Researcher: The target is antibiotic biosynthesis monooxygenase from Alphaproteobacteria.

Target sequence: MEREGEMLVISGIFRIAPECRDRAFALARDMARASRAEDGCHAYSFYADIEDENVLRIFEEWVSDEALAAHFRTPHMKTFQTGMADLKILSRDVTKYEIAQASAL

Starting binder: GYIIKKKFRLKNKKGEEVDVYVYFDENGKPIDASADFFEIIFNLLTDDDDDGYYVLDGDEDELEEIYKFLLV

Predicted complex (target, then binder):
């Protein structure tokens, strides 16, 4: 039995300065659309917290570490990160989960 | 809480220096960086050396880890 990299989930929360929210949403929208077109991307979306519109959650699913590494080298990643750098990120908390098993509920 | 700004000095093959910045929360966790930080470190990690930047004083591993930590 061959062992390979497991499917990955990325889940993160960002707090954005209120004056930067609209610009952050635009950048995030473009990033998500481009990322979902990548090989090995099973999910990539930003969600605004319904209780605090300045809080965004990113949720991603990647087929492997190799797919995630390729994602990090894309031109849209460079565009996204440089654009987000111009905005005030007040906090972030991002976690990578290596998924051993997943099943429908 | 407060944000801490830390400067890192990079140098290219022509001897030109540039300052890039990383922002940390009060617990020392990276939360953001300057736009040129992302651009330069991206190029460094993809072996694009048109500009030929490198990290002074051997801080490259730290900057790579910060960079990867900040990506989504």
């Amino acid at each position: 039995m061959e062992r390979e990299g497991e499917m990955l989930v990325i889940s993160g929360i960002f707090r954005i300065a209120p004056e930067c929210r609209d610009r952050a949403f635009a950048l995030a929208r473009d990033m998500a659309r481009a990322s979902r077109a990548e090989d090995g991307c099973h999910a990539y979306s930003f969600y605004a917290d319904i209780e605090d519109e300045n809080v965004l959650r990113i949720f991603e699913e990647w087929v492997s570490d190799e797919a995630l590494a390729a994602h990090f080298r894309t031109p849209h990643m460079k565009t996204f990160q440089t654009g987000m750098a111009d905005l005030k990120i007040l906090s972030r908390d991002v976690t990578k989960y290596e998924i051993a098993q997943a099943s429908a509920l | 809480g407060y944000i801490i700004k830390k400067k890192f000095r990079l140098k290219n093959k022509k001897g030109e220096e540039v300052d890039v910045y990383v922002y940390f929360d009060e617990n020392g966790k990276p939360i953001d960086a300057s736009a040129d930080f992302f651009e330069i470190i991206f190029n460094l990690l993809t072996d694009d050396d048109d500009d030929g930047y490198y990290v002074l004083d051997g801080d490259e591993d730290e900057l790579e880890e910060i960079y990867k930590f900040l990506l989504v």

Modeller: All structures and outcomes here are computed, so each verdict reflects a predicted interface, not a measured affinity.

Researcher: What happens with tyrosine in place of the binder's Phe38, leucine in place of Phe42 and tryptophan in place of Asn43?

Modeller: The binder is far less likely to bind, by the model. In its first helix, Phe38 originally rests on target Gln81 and Ala85, Phe42 covers target Arg73, Thr74 and Lys78, and Asn43 hydrogen-bonds to that lysine. The variant has no reliable placement, and no single mutation can be blamed.

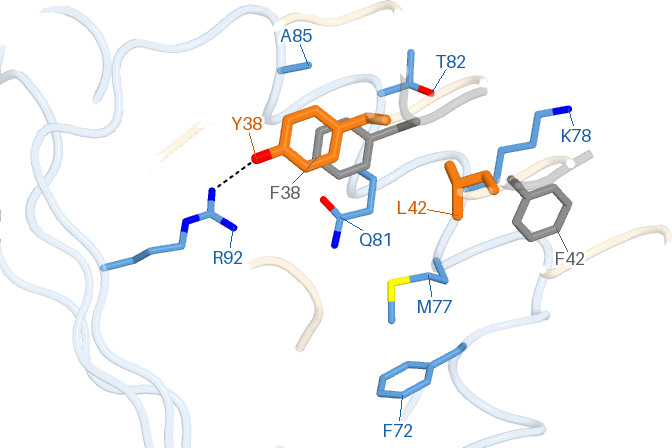
Leucine in place of Phe42 and tyrosine in place of Phe38, with old side chains gray, new ones orange and target residues, including Lys78, Gln81 and Ala85, blue. These views use one predicted model apiece and draw its polar contacts as dashes; the text follows the consensus of the predictions, so the two can differ.

Researcher: And arginine in place of binder Lys29?

Modeller: That is expected to reduce affinity sharply. This loop lysine hydrogen-bonds to the backbone of target Arg92, whereas the variant cannot be placed with confidence. Arginine keeps the charge, so shape may matter here.

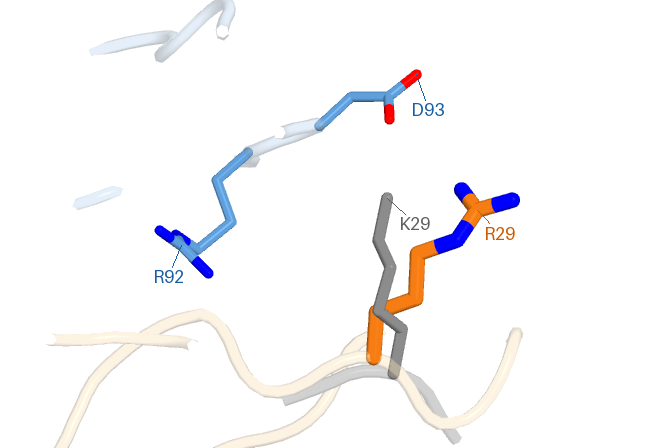
Arginine in place of Lys29, overlaid on the earlier pose, with target Arg92 and Asp93.

Researcher: What about glutamate in place of Leu70, in the binder's second helix?

Modeller: It is predicted to impair binding severely. Leucine lies against target Arg92 while its backbone hydrogen-bonds to target Gln81 and Arg92. Glutamate could in principle pair with arginine, but no dependable complex emerges, suggesting that leucine's packing matters.

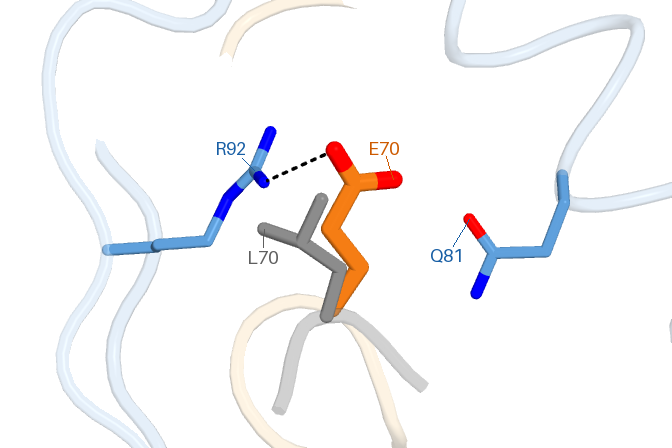
Glutamate in place of Leu70, with target Gln81 and Arg92.

Researcher: Suppose the binder has tyrosine in place of both Ile31 and Phe42, and tryptophan in place of Phe69?

Modeller: Binding becomes much less likely, by the model. Ile31 and the backbone of Phe69 meet target Arg92, and Phe42 sits over target Arg73, Thr74 and Lys78. With three larger side chains the binder's position is uncertain, possibly through crowding.

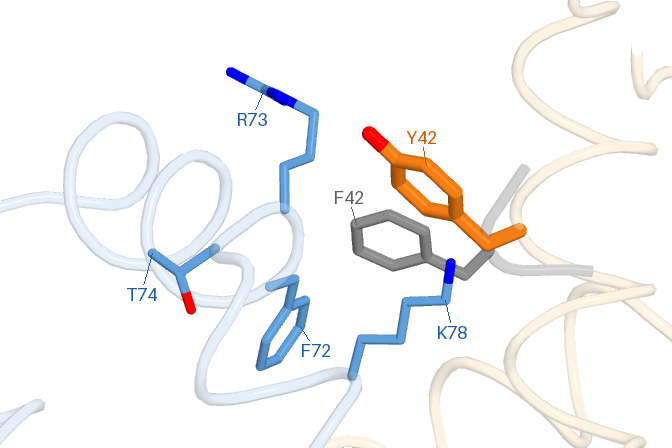
Tyrosine in place of Phe42, overlaid on the earlier pose, with target Phe72, Arg73, Thr74 and Lys78.

Researcher: How does leucine in place of binder Ala33 fare?

Modeller: It is expected to reduce affinity greatly. The alanine, on the third strand, only grazes target Ala85, and the variant has no convincing placement. So light a contact does not explain the loss, though space may be limited.

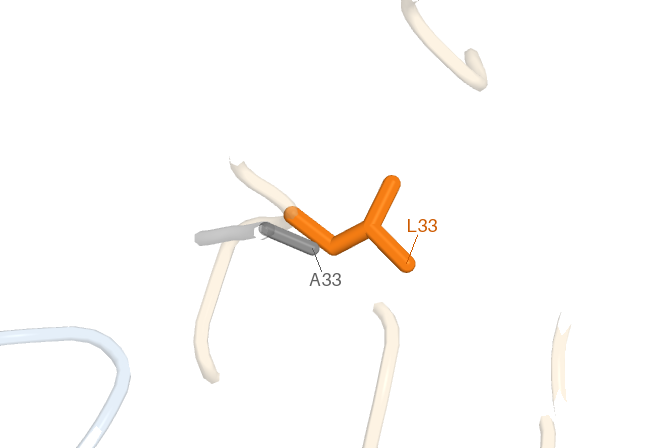
Leucine in place of the binder's Ala33.

Researcher: What about valine in place of binder Ile31, proline in place of Asp32 and isoleucine in place of Leu70?

Modeller: Together they are predicted to impair binding badly. Ile31 and Leu70 originally touch target Arg92, and Asp32 touches target Ile89; the new contacts cannot be assigned reliably. Proline lacks a backbone NH and may disturb the strand, but this step does not isolate it.

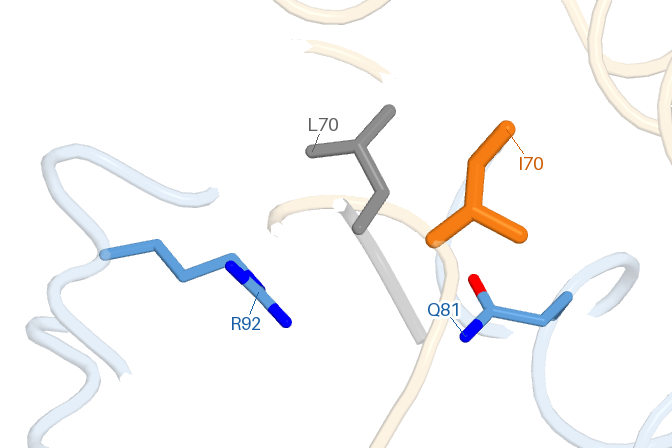
Isoleucine in place of Leu70, with target Gln81 and Arg92.

Researcher: And methionine in place of binder Leu70, alone?

Modeller: That design is far less likely to bind, by the model. Leucine's fit against target Arg92 gives way to an uncertain complex. Methionine is also nonpolar, so hydrophobicity alone seems insufficient. The starting binder remains the best design so far.

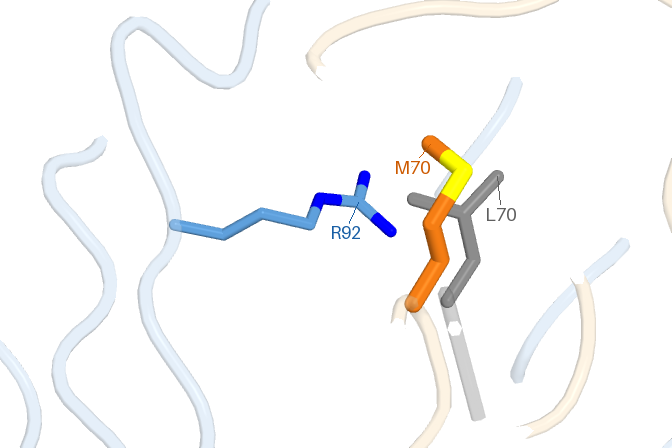
Methionine in place of Leu70, with target Arg92.

Researcher: What does leucine in place of binder Ile31 do?

Modeller: It is expected to enhance affinity. The contact of this third-strand residue shifts from target Arg92 to Ser91. Leucine branches farther from the backbone, which may suit the neighbouring target strand. The mutation is carried forward.

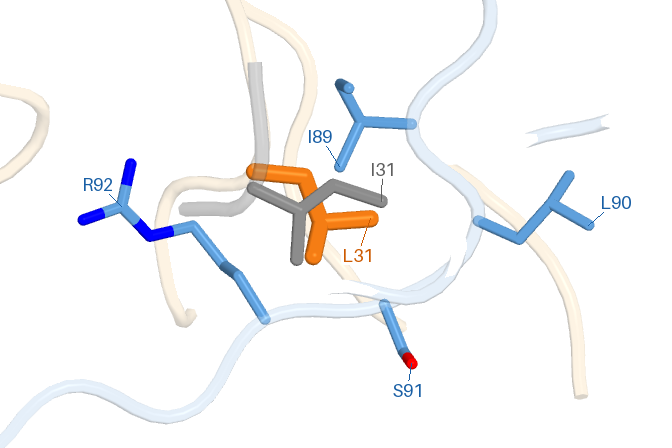
Leucine in place of Ile31, with target Ile89, Leu90, Ser91 and Arg92.

Researcher: And asparagine in place of binder Asp32?

Modeller: This is predicted to improve binding greatly. Aspartate only brushes the target, while asparagine hydrogen-bonds to the backbone of target Met84 and Leu87 and rests against Ile89. Its amide can donate hydrogen bonds to backbone carbonyls, which charged aspartate cannot, and that probably explains the gain.

Elsewhere, binder Tyr23 gains a hydrogen bond to target Asp86 and binder Ile3 reaches target Lys88, though binder Val72 leaves target Phe14. This becomes the best design so far.

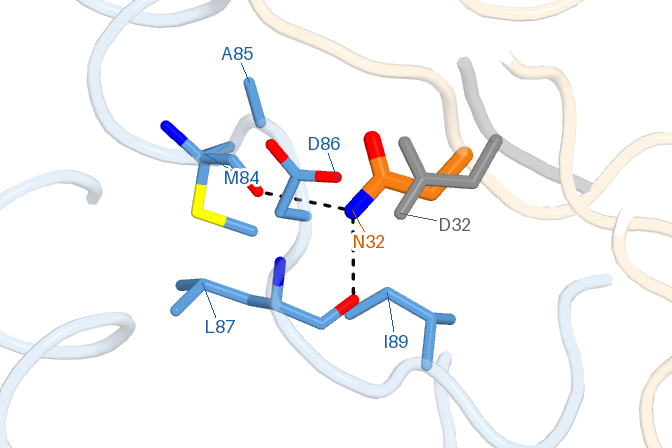
Asparagine in place of Asp32, with target Met84, Ala85, Asp86, Leu87 and Ile89.

Researcher: What follows from asparagine in place of binder Tyr23, tryptophan in place of Ala35 and phenylalanine in place of Val72?

Modeller: The combination is expected to reduce affinity steeply. Binder Asn23 loses target Asp86, and Trp35, like the alanine, only skims the surface. The terminal valine nestles against target Ile58 and Val94, with backbone hydrogen bonds to target Tyr44 and His71; phenylalanine makes only glancing contacts. The ring may be too large, although the mutations' effects cannot be separated.

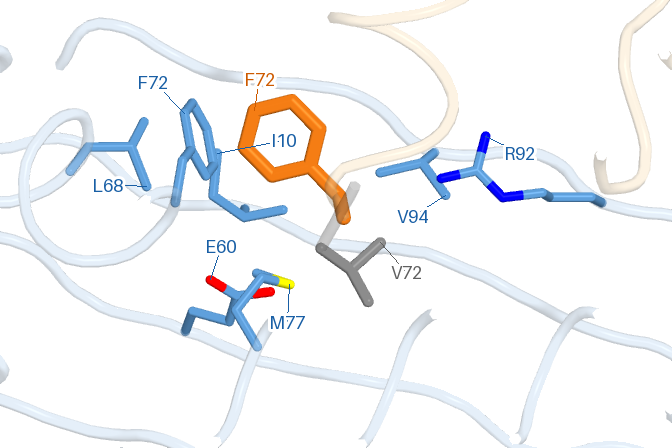
Phenylalanine in place of Val72, with target residues including Ile10, Glu60, Phe72 and Val94.

Researcher: How about glutamate in place of binder Asp36?

Modeller: Predicted binding is essentially unchanged. Neither acid makes a lasting target contact from this first-helix position, and aspartate stays.

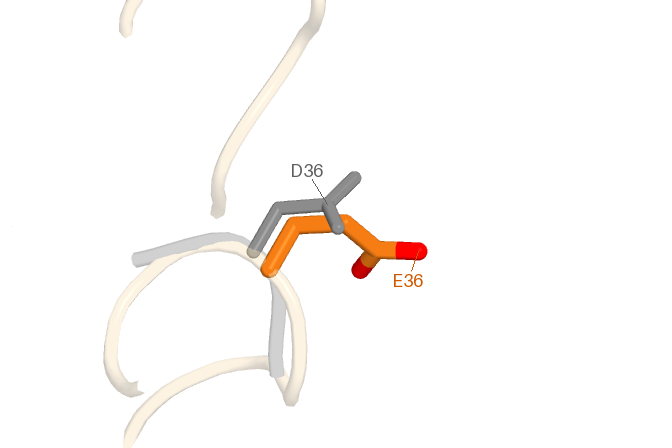
Glutamate in place of the binder's Asp36.

Researcher: And glutamate in place of binder Leu31?

Modeller: It is predicted to impair binding heavily. Leucine now spans target Ile89, Leu90 and Ser91. Glutamate keeps only Ser91 of these, adding a hydrogen bond to the backbone of target Arg92, while binder Ile3 and Tyr23 lose their contacts. One new bond apparently cannot repay the lost packing.

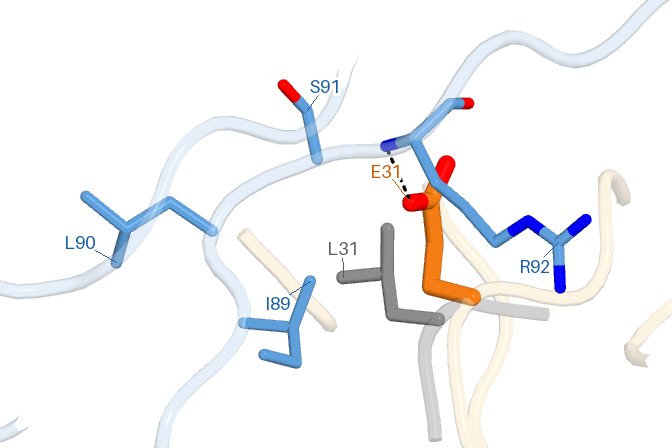
Glutamate in place of Leu31, with target Ile89, Leu90, Ser91 and Arg92.

Researcher: What does lysine in place of binder Ala33 give?

Modeller: A design much less likely to bind, by the model. The alanine now shares a backbone-to-backbone hydrogen bond with target Asp86, whereas the variant lacks a trustworthy placement. As with leucine here, a larger side chain may prevent a close approach.

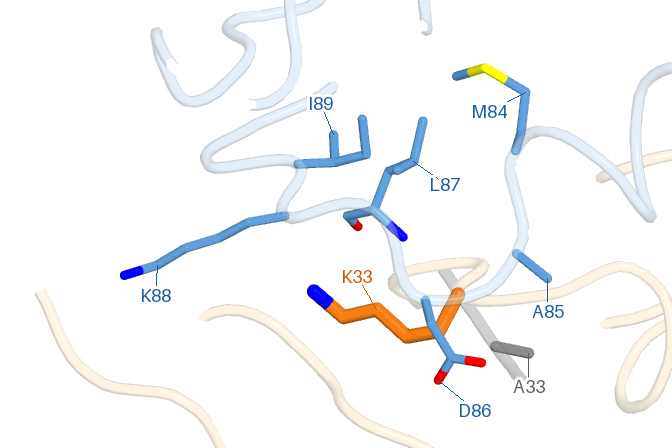
Lysine in place of Ala33, overlaid on the earlier pose, with target Met84 through Ile89.

Researcher: What about asparagine in place of binder Leu31, aspartate in place of Phe69 and lysine in place of Leu70?

Modeller: These are expected to reduce affinity drastically. The original residues together line the target from Ile89 to Arg92 and reach its Gln81, but the variant's position is unresolved. Losing three nonpolar side chains may weaken the interface or the binder's own fold.

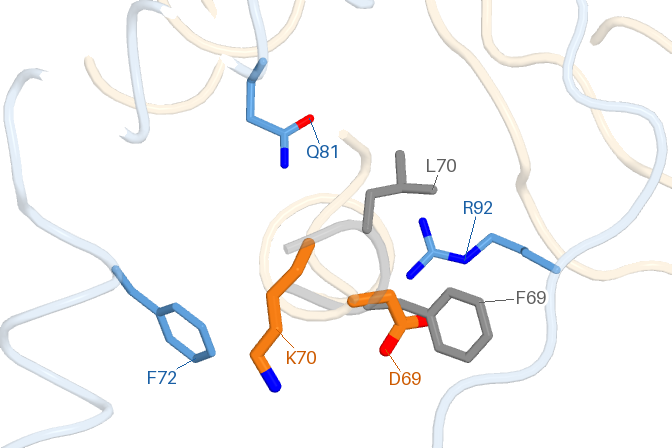
Lysine in place of Leu70 and aspartate in place of Phe69, overlaid on the earlier pose, with target Phe72, Gln81 and Arg92.

Researcher: And alanine in place of binder Thr46?

Modeller: Expected affinity stays about level. This helix threonine touches target Arg73 in the starting complex but has no persistent contact in the best design so far, and alanine makes none either. Threonine is kept.

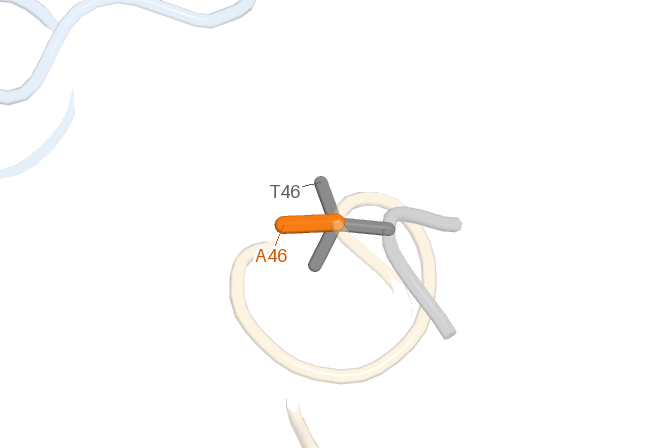
Alanine in place of the binder's Thr46.

Researcher: Suppose the binder takes tryptophan in place of Phe42, arginine in place of Phe69 and isoleucine in place of Val72?

Modeller: It is about as likely to bind, by the model. Tryptophan extends the contact with target Lys78 to Arg73, Thr74 and Met77. Isoleucine keeps the terminal hydrogen bonds and trades target Ile58 for Phe14, Phe46 and Phe80. However, binder position 69 loses its hydrogen bond to target Arg92, and binder Tyr23 and Ala33 lose theirs to target Asp86. Gains and losses may cancel, and none of these mutations is kept.

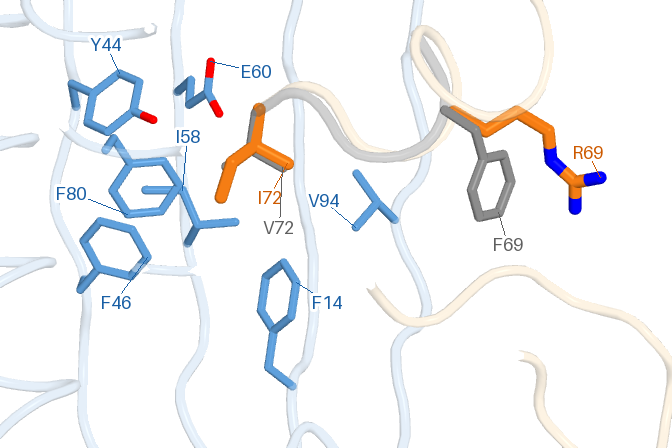
Isoleucine in place of Val72 and arginine in place of Phe69, with target residues including Phe14, Tyr44, Phe46 and Phe80.

Researcher: How about glutamate in place of binder Lys5, isoleucine in place of Leu44 and alanine in place of Leu71?

Modeller: Predicted affinity hardly moves. Binder positions 5 and 44 have no stable target contact before or after. Alanine retains leucine's contacts with target Phe72 and Met77 but loses Gln81, while binder Glu39 gains a salt bridge to target Lys78. A smaller side chain seems tolerable, but the mutations are not carried forward.

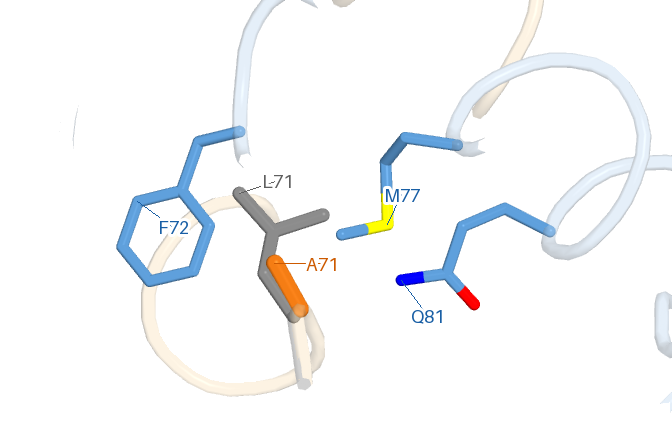
Alanine in place of Leu71, with target Phe72, Met77 and Gln81.

Researcher: And aspartate in place of binder Asn43, methionine in place of Glu60 and tyrosine in place of Lys68?

Modeller: This step is predicted to improve binding. Asparagine is only in fleeting contact with target Lys78, whereas aspartate forms a salt bridge with it. Tyrosine settles against target Phe72, where lysine had no consistent partner, and binder position 60 has none either way. The charge pair and aromatic contact plausibly help, though neither is isolated. All three mutations are kept.

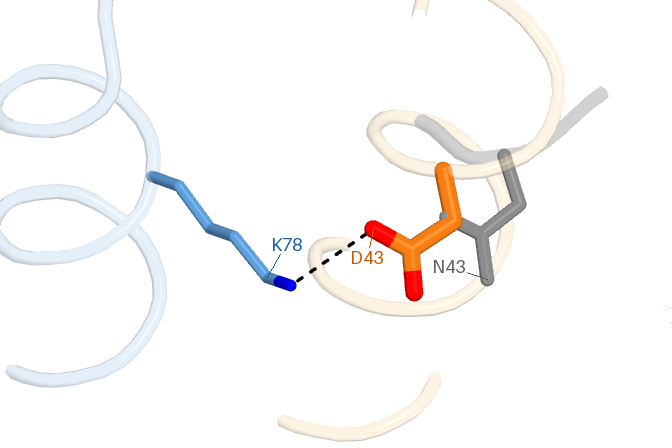
Aspartate in place of Asn43, with target Lys78.

Researcher: Which design is best overall?

Modeller: The binder with Leu31, Asn32, Asp43, Met60 and Tyr68, which is far more likely to bind than the start, by the model.

Final binder: GYIIKKKFRLKNKKGEEVDVYVYFDENGKPLNASADFFEIIFDLLTDDDDDGYYVLDGDMDELEEIYYFLLV

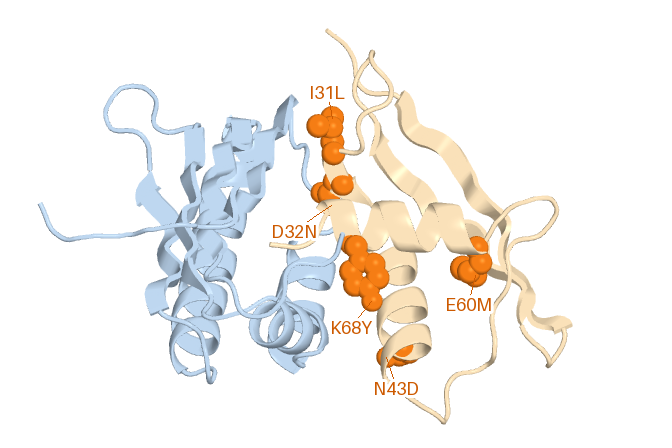
The whole final complex, with the target pale blue, the binder pale orange and side chains that differ from the start as orange spheres.

Researcher: What does this target want from a binder?

Modeller: The predictions favor a binder strand fitted closely along target Met84 to Arg92: leucine at 31 for packing, asparagine at 32 for hydrogen bonds to the target backbone, and a small alanine at 33. Binder Lys29 and Leu70 hold target Arg92, and binder Tyr23 meets target Asp86.

Along the target's helical stretch, the favored binder has aromatic residues at 38, 42 and 68, and an acid at 43 facing target Lys78. Its tail is aliphatic, with Val72 anchored through its backbone to target Tyr44 and His71. These preferences, like that for Tyr23, are less certain because they come from combined mutations.

The predictions argue against glutamate at binder position 31, large side chains at 33 and possibly a ring at 72. Even conservative mutations beside target Arg92, such as arginine in place of binder Lys29 or methionine in place of Leu70, are expected to reduce affinity sharply.